The surface covered by this nanobody belongs to a glutaredoxin domain-containing protein from Neptunitalea. It combines helices and loops, with hydrophobic side chains lying among polar and charged ones.

Target sequence: MVAQNLDHANEKIIVYGSSDCHYCIDTKAYLEDRNIAYVFFDIDINEKALKEMLGKLKNAGISLSSVAIPVIDKEGDIFMNDGDFEEFLEKLNQ

Starting nanobody: QVQLQESGGGLVQAGGSLRLSCAKSGRFRLILSMGWFRQAPGKEREFVAAIYALGGGTNYADSVKGRFTILRDKGMNTAYLQMNSLEPEDTAVYYCAASSSETLTLSTVQFWGQGTQVTVSS

The predicted pose of the binder on its target:
């Protein structure tokens, strides 16, 4: 693995968010409670992670004006909490 | 939803300095630009300064270049406007603004603060 960018090799779930974000905290807790492996990137302080997230959102056709965190990359499936947090969490567990 | 709260306004004599602060709170939204506009009585709201994510730097209105400095902290969660060498013509309500766009214009601003008054007496 080239370590010039972000280290997220082999993780099936990547969580882009903020350490102060309530939904991000709850998402991490949900995954940890279920022993589901993930990597978290704080896009407030990690500009490489922010750039990576924006690229994935653009490739997925998601308007930046409608984006909320956390943003999930689950094995290439890009999604976010768009109004139903329980439904969002269920997608993580699929 | 996203809320922007300004502070630091007030009355100051010409040649003086003020520092405005703007804190973003509420539900997190992607913000790529943050900055300040101002509105003097009887005038349109005008751009003052912006700071951008991803190394996009800063931008200033010509009328404030060299006197005002915009800074940010904790990514795009807090912005500061250091205003030096203040002139009576800087008297205005100053509004914090934020956008998910990489540009900060009247048409791209998504979130406005309530404004803070800056009054510069001669």
């Amino acid at each position: 693995m080239v370590a010039q960018n972000l280290d997220h090799a082999n993780e099936k779930i990547i969580v882009y968010g903020s350490s102060d974000c309530h939904y991000c905290i709850d998402t991490k807790a949900y995954l940890e409670d279920r022993n589901i492996a993930y990597v978290f990137f704080d896009i407030d302080i990690n500009e490489k992670a922010l750039k990576e997230m924006l690229g994935k959102l653009k490739n997925a056709g998601i308007s930046l004006s409608s984006v909320a965190i956390p943003v999930i990359d689950k094995e290439g499936d890009i999604f976010m909490n768009d109004g139903d947090f329980e439904e969002f969490l269920e997608k993580l567990n699929q | 939803q996203v809320q922007l709260q300004e502070s630091g306004g007030g009355l100051v004599q010409a040649g003086g300095s003020l520092r405005l602060s703007c804190a973003k709170s509420g539900r997190f939204r992607l913000i790529l630009s943050m900055g300040w506009f101002r509105q003097a009585p009887g005038k349109e709201r005008e751009f003052v300064a912006a700071i951008y994510a991803l190394g996009g730097g800063t931008n200033y209105a010509d009328s404030v270049k060299g006197r005002f400095t915009i800074l940010r902290d904790k990514g795009m969660n807090t912005a500061y406007l250091q205003m030096n060498s203040l002139e009576p013509e800087d008297t205005a309500v100053y509004y914090c603004a934020a956008s998910s766009s990489e540009t900060l214009t009247l048409s791209t601003v998504q979130f406005w603060g309530q404004g803070t008054q800056v009054t510069v007496s001669s």

All structures and binding effects described here were inferred by computation, not observed. Numbering is sequential along each chain and follows no antibody scheme. Residues belong to the binder unless marked as the target's.

Initially, in CDR1, Phe28 lay against target Ile43 and Ile69, Leu30 against target Leu54, Leu64 and Val67, and Leu32 against target Leu54. The binder's own Leu54, in CDR2, met target Glu47, Leu50 and Lys51. Target Glu47 also hydrogen-bonded to that leucine's backbone and formed a salt bridge with framework Arg72. Each round mutated the template, the best design so far, and was judged against it.

## Round 1

Isoleucine in place of Leu30, phenylalanine in place of Leu54 and tyrosine in place of Ser100 greatly reduced predicted binding. Both leucines had supplied hydrophobic contacts, while Ser100 in CDR3 only grazed target Leu64 and Ser65. The mutant could not be placed reliably, leaving the cause unresolved.

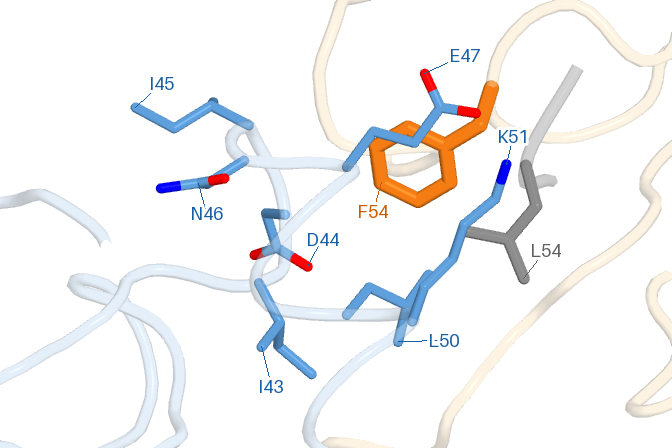
Phenylalanine in place of Leu54 near target Glu47, Leu50 and Lys51, with the old side chain gray, the new one orange and target residues blue. Only one of the repeated predictions is pictured each time, with dashes for its possible hydrogen bonds; a bond that most other predictions lack is treated as absent in the text.

## Round 2

Leucine in place of Phe28 and valine in place of Arg29 improved predicted binding, and both entered the template. Leu28 met target Cys21, while Val29, like the arginine, made little contact. Backbone hydrogen bonds appeared from Leu28 to target Ile69 and from Leu30 to target Val67. This main-chain pairing may have outweighed the loss of the Arg72 salt bridge, though neither mutation can be credited alone.

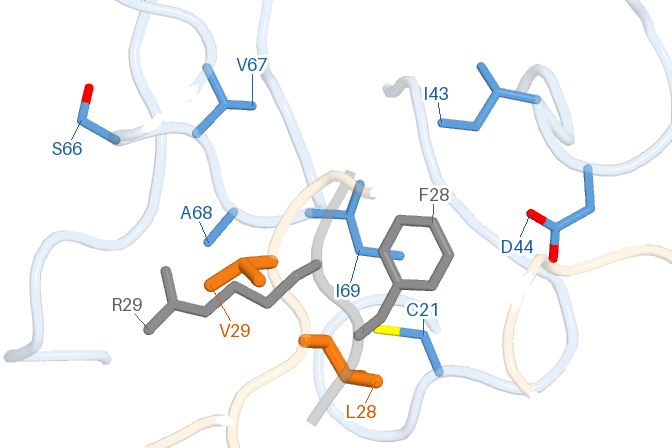
Leucine in place of Phe28 and valine in place of Arg29, with target Cys21, Val67 and Ile69.

## Round 3

Asparagine in place of Leu28 gave a predicted gain and was kept. The backbone bond to target Ile69 survived, packing against target Cys21 disappeared, and Gln110 in CDR3 reached target Ser65. These small changes do not clearly explain the gain.

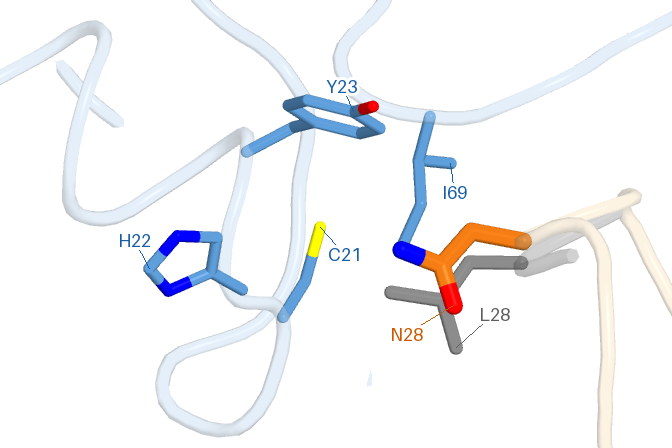
Asparagine in place of Leu28, beside target Cys21, Tyr23 and Ile69.

## Round 4

Asparagine in place of Arg27 and lysine in place of Leu30 were predicted to be severely damaging. No dependable complex emerged. Arg27 had been peripheral, but Leu30 had rested against target Met53 and Val67, where burying a charge would probably be costly.

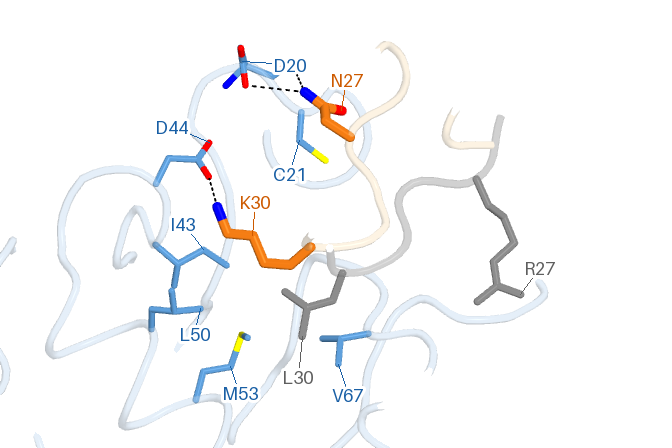
Lysine in place of Leu30 and asparagine in place of Arg27, with target Asp20, Met53 and Val67.

## Round 5

With glutamine in place of Leu30 and phenylalanine in place of Gly55, predicted binding fell sharply. The binding geometry was uncertain. A polar amide may have suited the hydrophobic site of Leu30 poorly, or a ring may not have fitted where glycine skirted target Glu47.

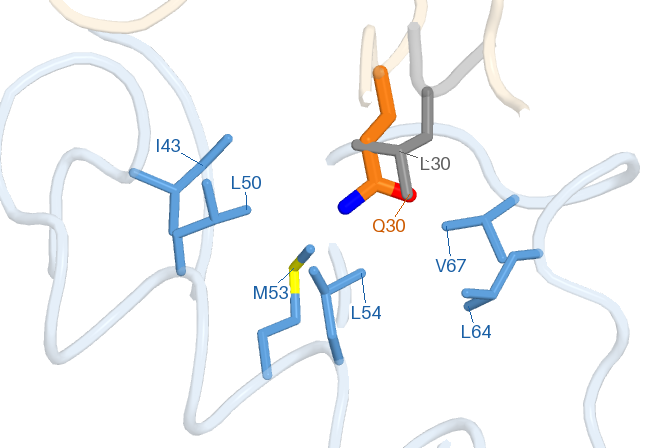
Glutamine in place of Leu30, among target Met53, Leu64 and Val67.

## Round 6

Tyrosine in place of Arg27, with serine in place of both Ala53 and Gly55, brought a large predicted loss. None of these positions made much contact before or after. However, the nanobody shifted, and its Leu54 left target Ile45, Asn46 and Glu47 for target Leu50 and Leu54. Peripheral residues may therefore influence how the whole binder sits.

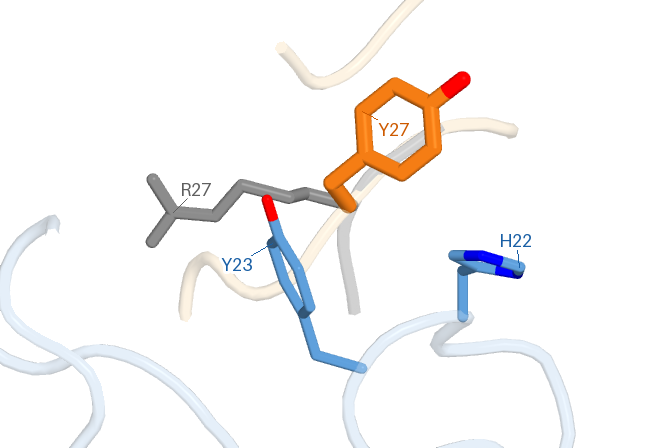
Tyrosine in place of Arg27 near target His22 and Tyr23, with the old binder laid onto the new pose.

## Round 7

Isoleucine in place of both Val29 and Ala53, with glutamine in place of Ser100, underperformed badly in silico. Ile53 gained packing against target Leu50, and Ile29 stayed marginal. Gln100 touched target Ser65 but lacked serine's hydrogen bond to that backbone and its contact with target Leu64. Leu32 and Leu54 also lost packing, so the added bulk may have unsettled its neighbours.

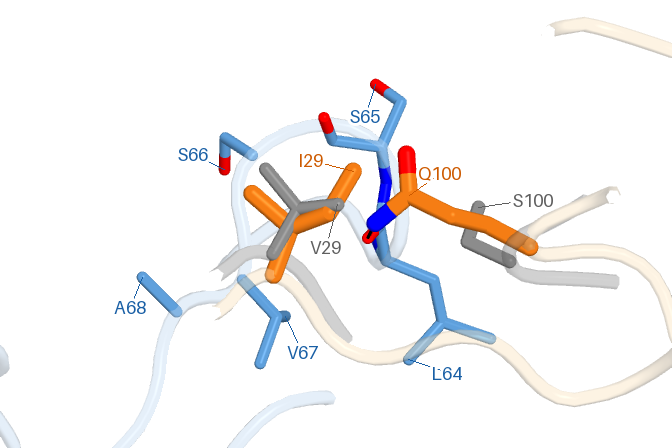
Glutamine in place of Ser100 and isoleucine in place of Val29, along target Leu64 to Ala68.

## Round 8

Methionine in place of Ala53, phenylalanine in place of Leu54 and histidine in place of Gln110 were predicted to impair binding greatly. Leu54 had lain along target Asp44 to Glu47, and Gln110 against target Ser65. Crowding in CDR2 was plausible, but there was no trustworthy structure to check.

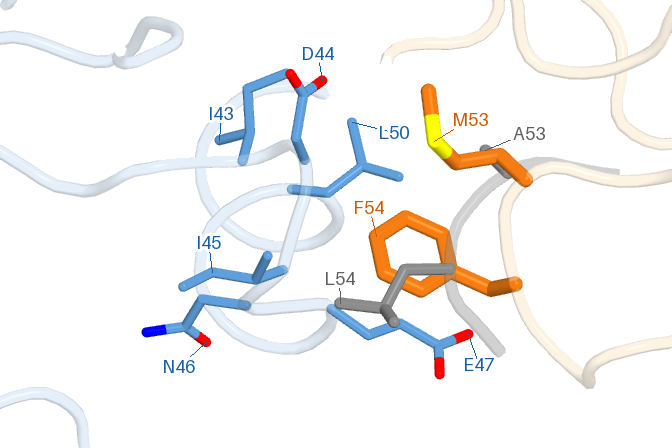
Phenylalanine in place of Leu54 and methionine in place of Ala53, with target Asp44, Glu47 and Leu50.

## Round 9

Tyrosine in place of both Arg27 and Leu54, with methionine in place of Leu32, strongly reduced predicted binding. Both leucines had been packed against the target, and the mutant found no convincing placement. As in rounds 1 and 8, an aromatic residue at position 54 was a suspect, though not an isolated one.

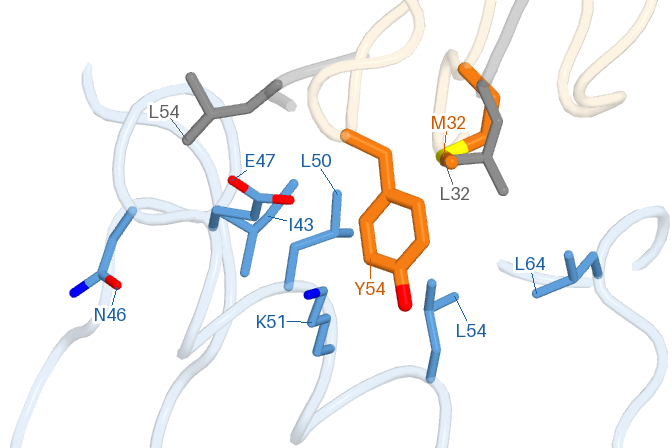
Tyrosine in place of Leu54 and methionine in place of Leu32, with target Glu47, Leu50 and Leu54.

## Round 10

Valine in place of Arg27, with phenylalanine in place of both Val29 and Leu30, produced a steep predicted loss. Positions 27 and 29 contributed little contact either way. Phe30 reached target Met53, Leu54 and Val67 but lost the backbone bond to the last. The binder moved and Leu32 left target Leu54, suggesting that the rings did not fit the earlier arrangement.

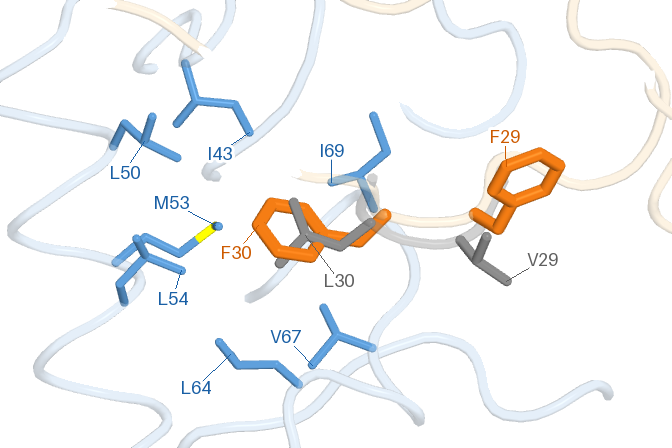
Phenylalanine in place of Leu30 and Val29, with target Met53, Leu54 and Val67.

## Round 11

Valine in place of Leu30, isoleucine in place of Leu54 and alanine in place of Ser100 outperformed the template in silico and were carried forward. Val30 kept its packing and backbone bond with target Val67. Ile54 lay against target Leu50 and Lys51 instead of target Asp44 to Glu47, and Leu32 also reached target Leu50.

Ala100 gave up serine's hydrogen bond to the backbone of target Ser65, but Gln110 supplied one, and the Gly55 backbone bonded to target Glu47. Better seating of CDR2 on the helix may explain the combined gain.

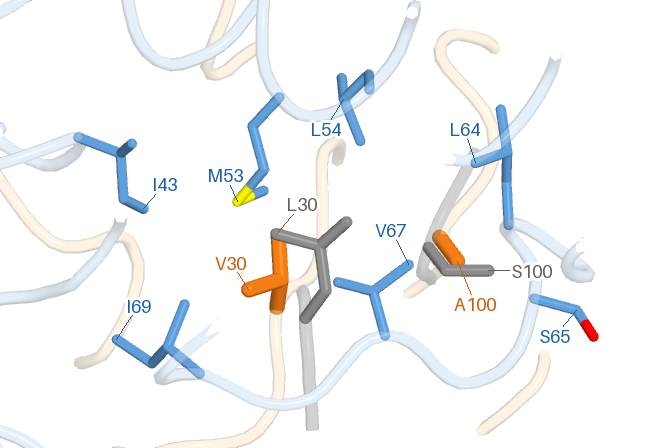
Valine in place of Leu30 and alanine in place of Ser100, with target Leu64, Ser65 and Val67.

## Round 12

Glutamine in place of Asn28, leucine in place of Val30 and aspartate in place of Gln110 reduced predicted binding. Gln28 exchanged target Tyr23 for target Cys21, Leu30 added target Leu64, and both kept their backbone bonds. The shorter Asp110 lost the hydrogen bond to target Ser65, a possible cause, since a carboxylate cannot donate one as an amide can.

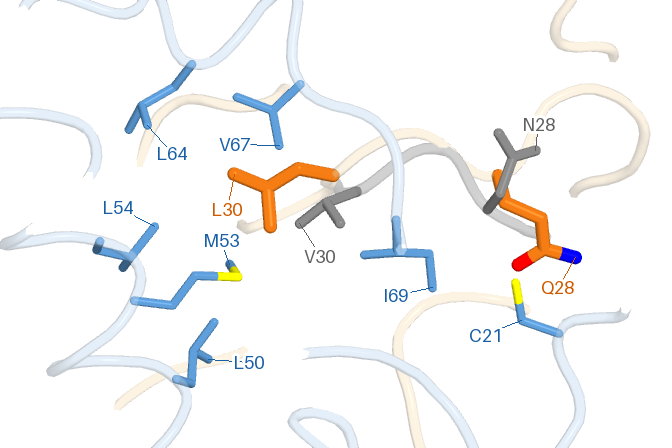
Leucine in place of Val30 and glutamine in place of Asn28, with target Cys21, Leu64 and Val67.

## Round 13

Asparagine in place of Arg27 was predicted to impair binding. Arginine had only brushed target Asp20 and Ile69, whereas asparagine hydrogen-bonded to the backbone of target Asp20. The contacts do not account for the loss, and a new hydrogen bond need not be a net benefit.

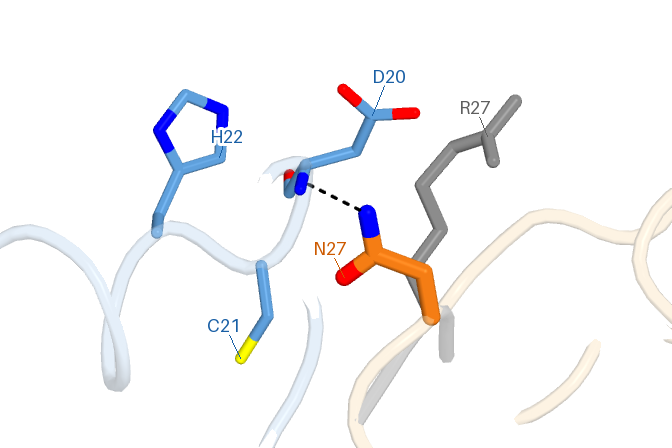
Asparagine in place of Arg27, near target Asp20, Cys21 and His22.

## Round 14

Proline in place of Asn28, leucine in place of Val30 and serine in place of Ala100 were predicted to be advantageous, giving a new template. Pro28 added target Cys21 to its contacts with target Tyr23 and Ile69. It kept the backbone bond, which proline can accept through its carbonyl, and its ring may have steadied the loop.

The restored Leu30 and Ser100 both met target Leu64, and Ser100 again bonded to target Ser65. Arg27 now lay against target Ala68 and hydrogen-bonded to the backbone of target Asn81. The individual contributions could not be separated.

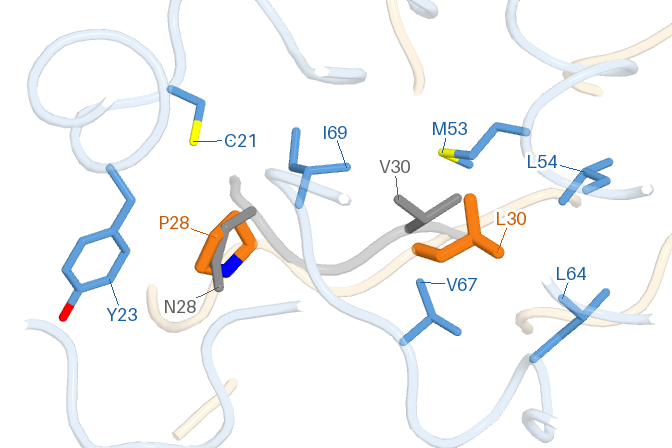
Proline in place of Asn28 and leucine in place of Val30, with target Cys21, Tyr23, Leu64 and Ile69.

## Round 15

Isoleucine in place of both Val29 and Ser100, with phenylalanine in place of Leu30, left predicted binding much reduced. No reliable pose was found. Leu30 and Ser100 had shared target Leu64, so enlarging both may have crowded that spot, besides removing serine's hydrogen-bonding hydroxyl.

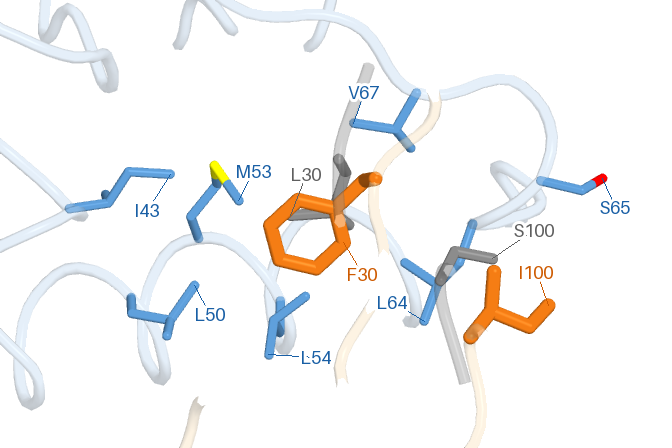
Phenylalanine in place of Leu30 and isoleucine in place of Ser100, with target Leu64, Ser65 and Val67.

## Round 16

Phenylalanine in place of Arg27, with leucine in place of both Pro28 and Gln110, caused a large predicted loss. Leu28 kept its backbone bond but packed only against target Tyr23. Phe27 lost the bond to target Asn81, Leu110 disengaged, and Ser100 lost its hold on target Leu64 and Ser65. Hydrophobic groups apparently could not substitute for these polar links.

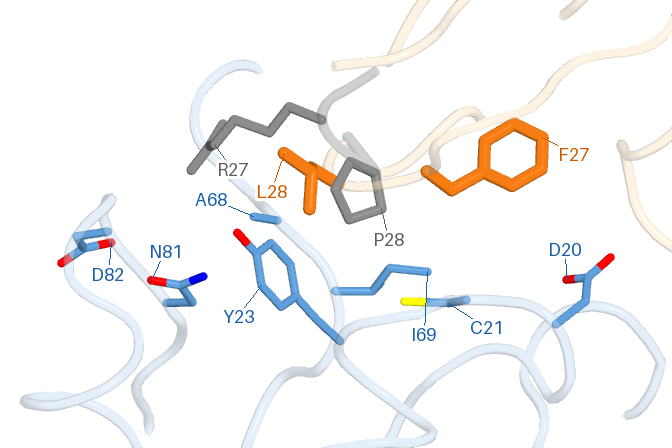
Leucine in place of Pro28 and phenylalanine in place of Arg27, with target Tyr23, Ile69 and Asn81.

## Round 17

Arginine in place of Ala53 underperformed in silico. Where alanine had made little contact, arginine formed a salt bridge with target Asp44 and leaned on target Leu50. Yet Leu32 lost target Leu50 and Leu54, and Leu30 traded target Leu64 for target Met53. The disturbed packing probably cost more than the charge pair returned.

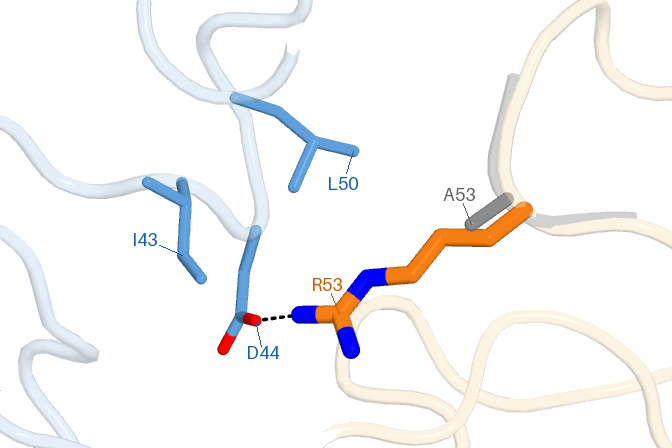
Arginine in place of Ala53, beside target Ile43, Asp44 and Leu50.

## Round 18

With aspartate in place of Arg27, predicted binding was reduced. Packing against target Ala68 and the bond to target Asn81 vanished, with no lasting contact from aspartate. This suggests that arginine's reach and hydrogen-bond donors were useful here.

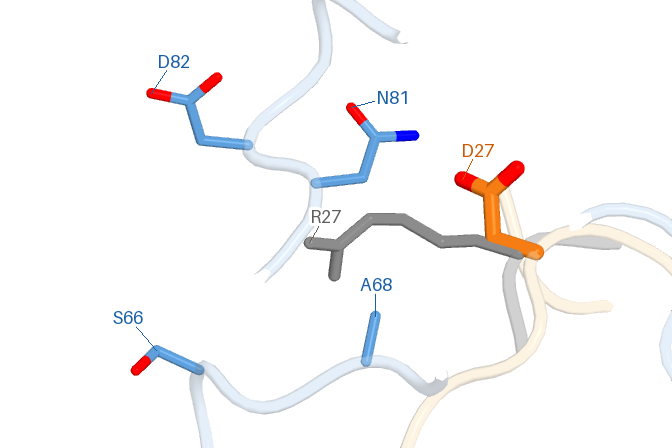
Aspartate in place of Arg27, near target Ala68, Asn81 and Asp82.

## Round 19

Tyrosine in place of Arg27, tryptophan in place of Pro28 and asparagine in place of Gly55 were predicted to be highly damaging. Trp28 preserved proline's contacts, while Asn55 and Asn77 gained hydrogen bonds to target Lys51 and Asp44, respectively. However, Tyr27 lost target Ala68 and Asn81, Leu30 left target Leu64, and Ser100 released target Leu64 and Ser65. These losses presumably dominated.

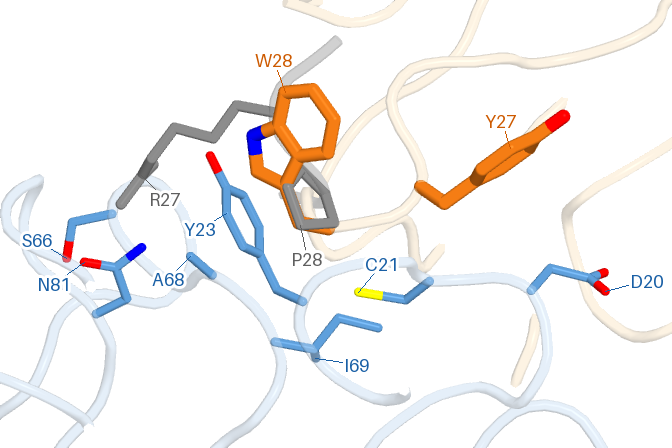
Tryptophan in place of Pro28 and tyrosine in place of Arg27, with target Cys21, Tyr23, Ile69 and Asn81.

## The resulting design

The best design was the template from round 14: QVQLQESGGGLVQAGGSLRLSCAKSGRPVLILSMGWFRQAPGKEREFVAAIYAIGGGTNYADSVKGRFTILRDKGMNTAYLQMNSLEPEDTAVYYCAASSSETLTLSTVQFWGQGTQVTVSS

It carried proline in place of Phe28, valine in place of Arg29 and isoleucine in place of Leu54. Its predicted binding was greatly improved over the start, and its interface was modelled with confidence.

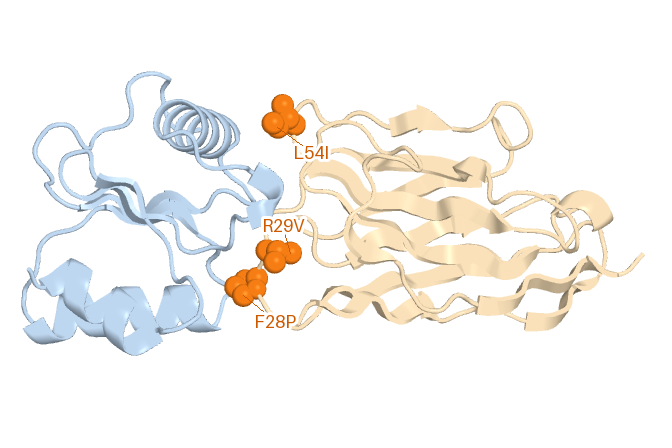
The final complex, with the target pale blue, the binder pale orange and side chains that differ from the start as orange spheres.

The predictions favored a CDR1 whose backbone paired with target Ile69 and Val67 through positions 28 and 30. The preferred combination had proline at 28, against target Cys21 and Tyr23, and leucines at 30 and 32 covering target Leu50, Leu54, Leu64 and Val67. Valine was also accommodated at 30. In CDR2, they favored isoleucine at 54 against target Leu50, flanked by small Ala53 and Gly55, while framework Lys74 rested on target Ile45.

Around this hydrophobic centre, they favored polar side chains that bonded to the target's backbone: Arg27 to target Asn81, and Ser100 and Gln110 to target Ser65. Single mutations argued against asparagine or aspartate at 27 and arginine at 53. Combined mutations argued, less directly, against polar or aromatic residues at 30, aromatics at 27 or 54, and bulk at 100. Above all, the predictions favored preserving the backbone pairing and the packing around it over adding contacts at their expense.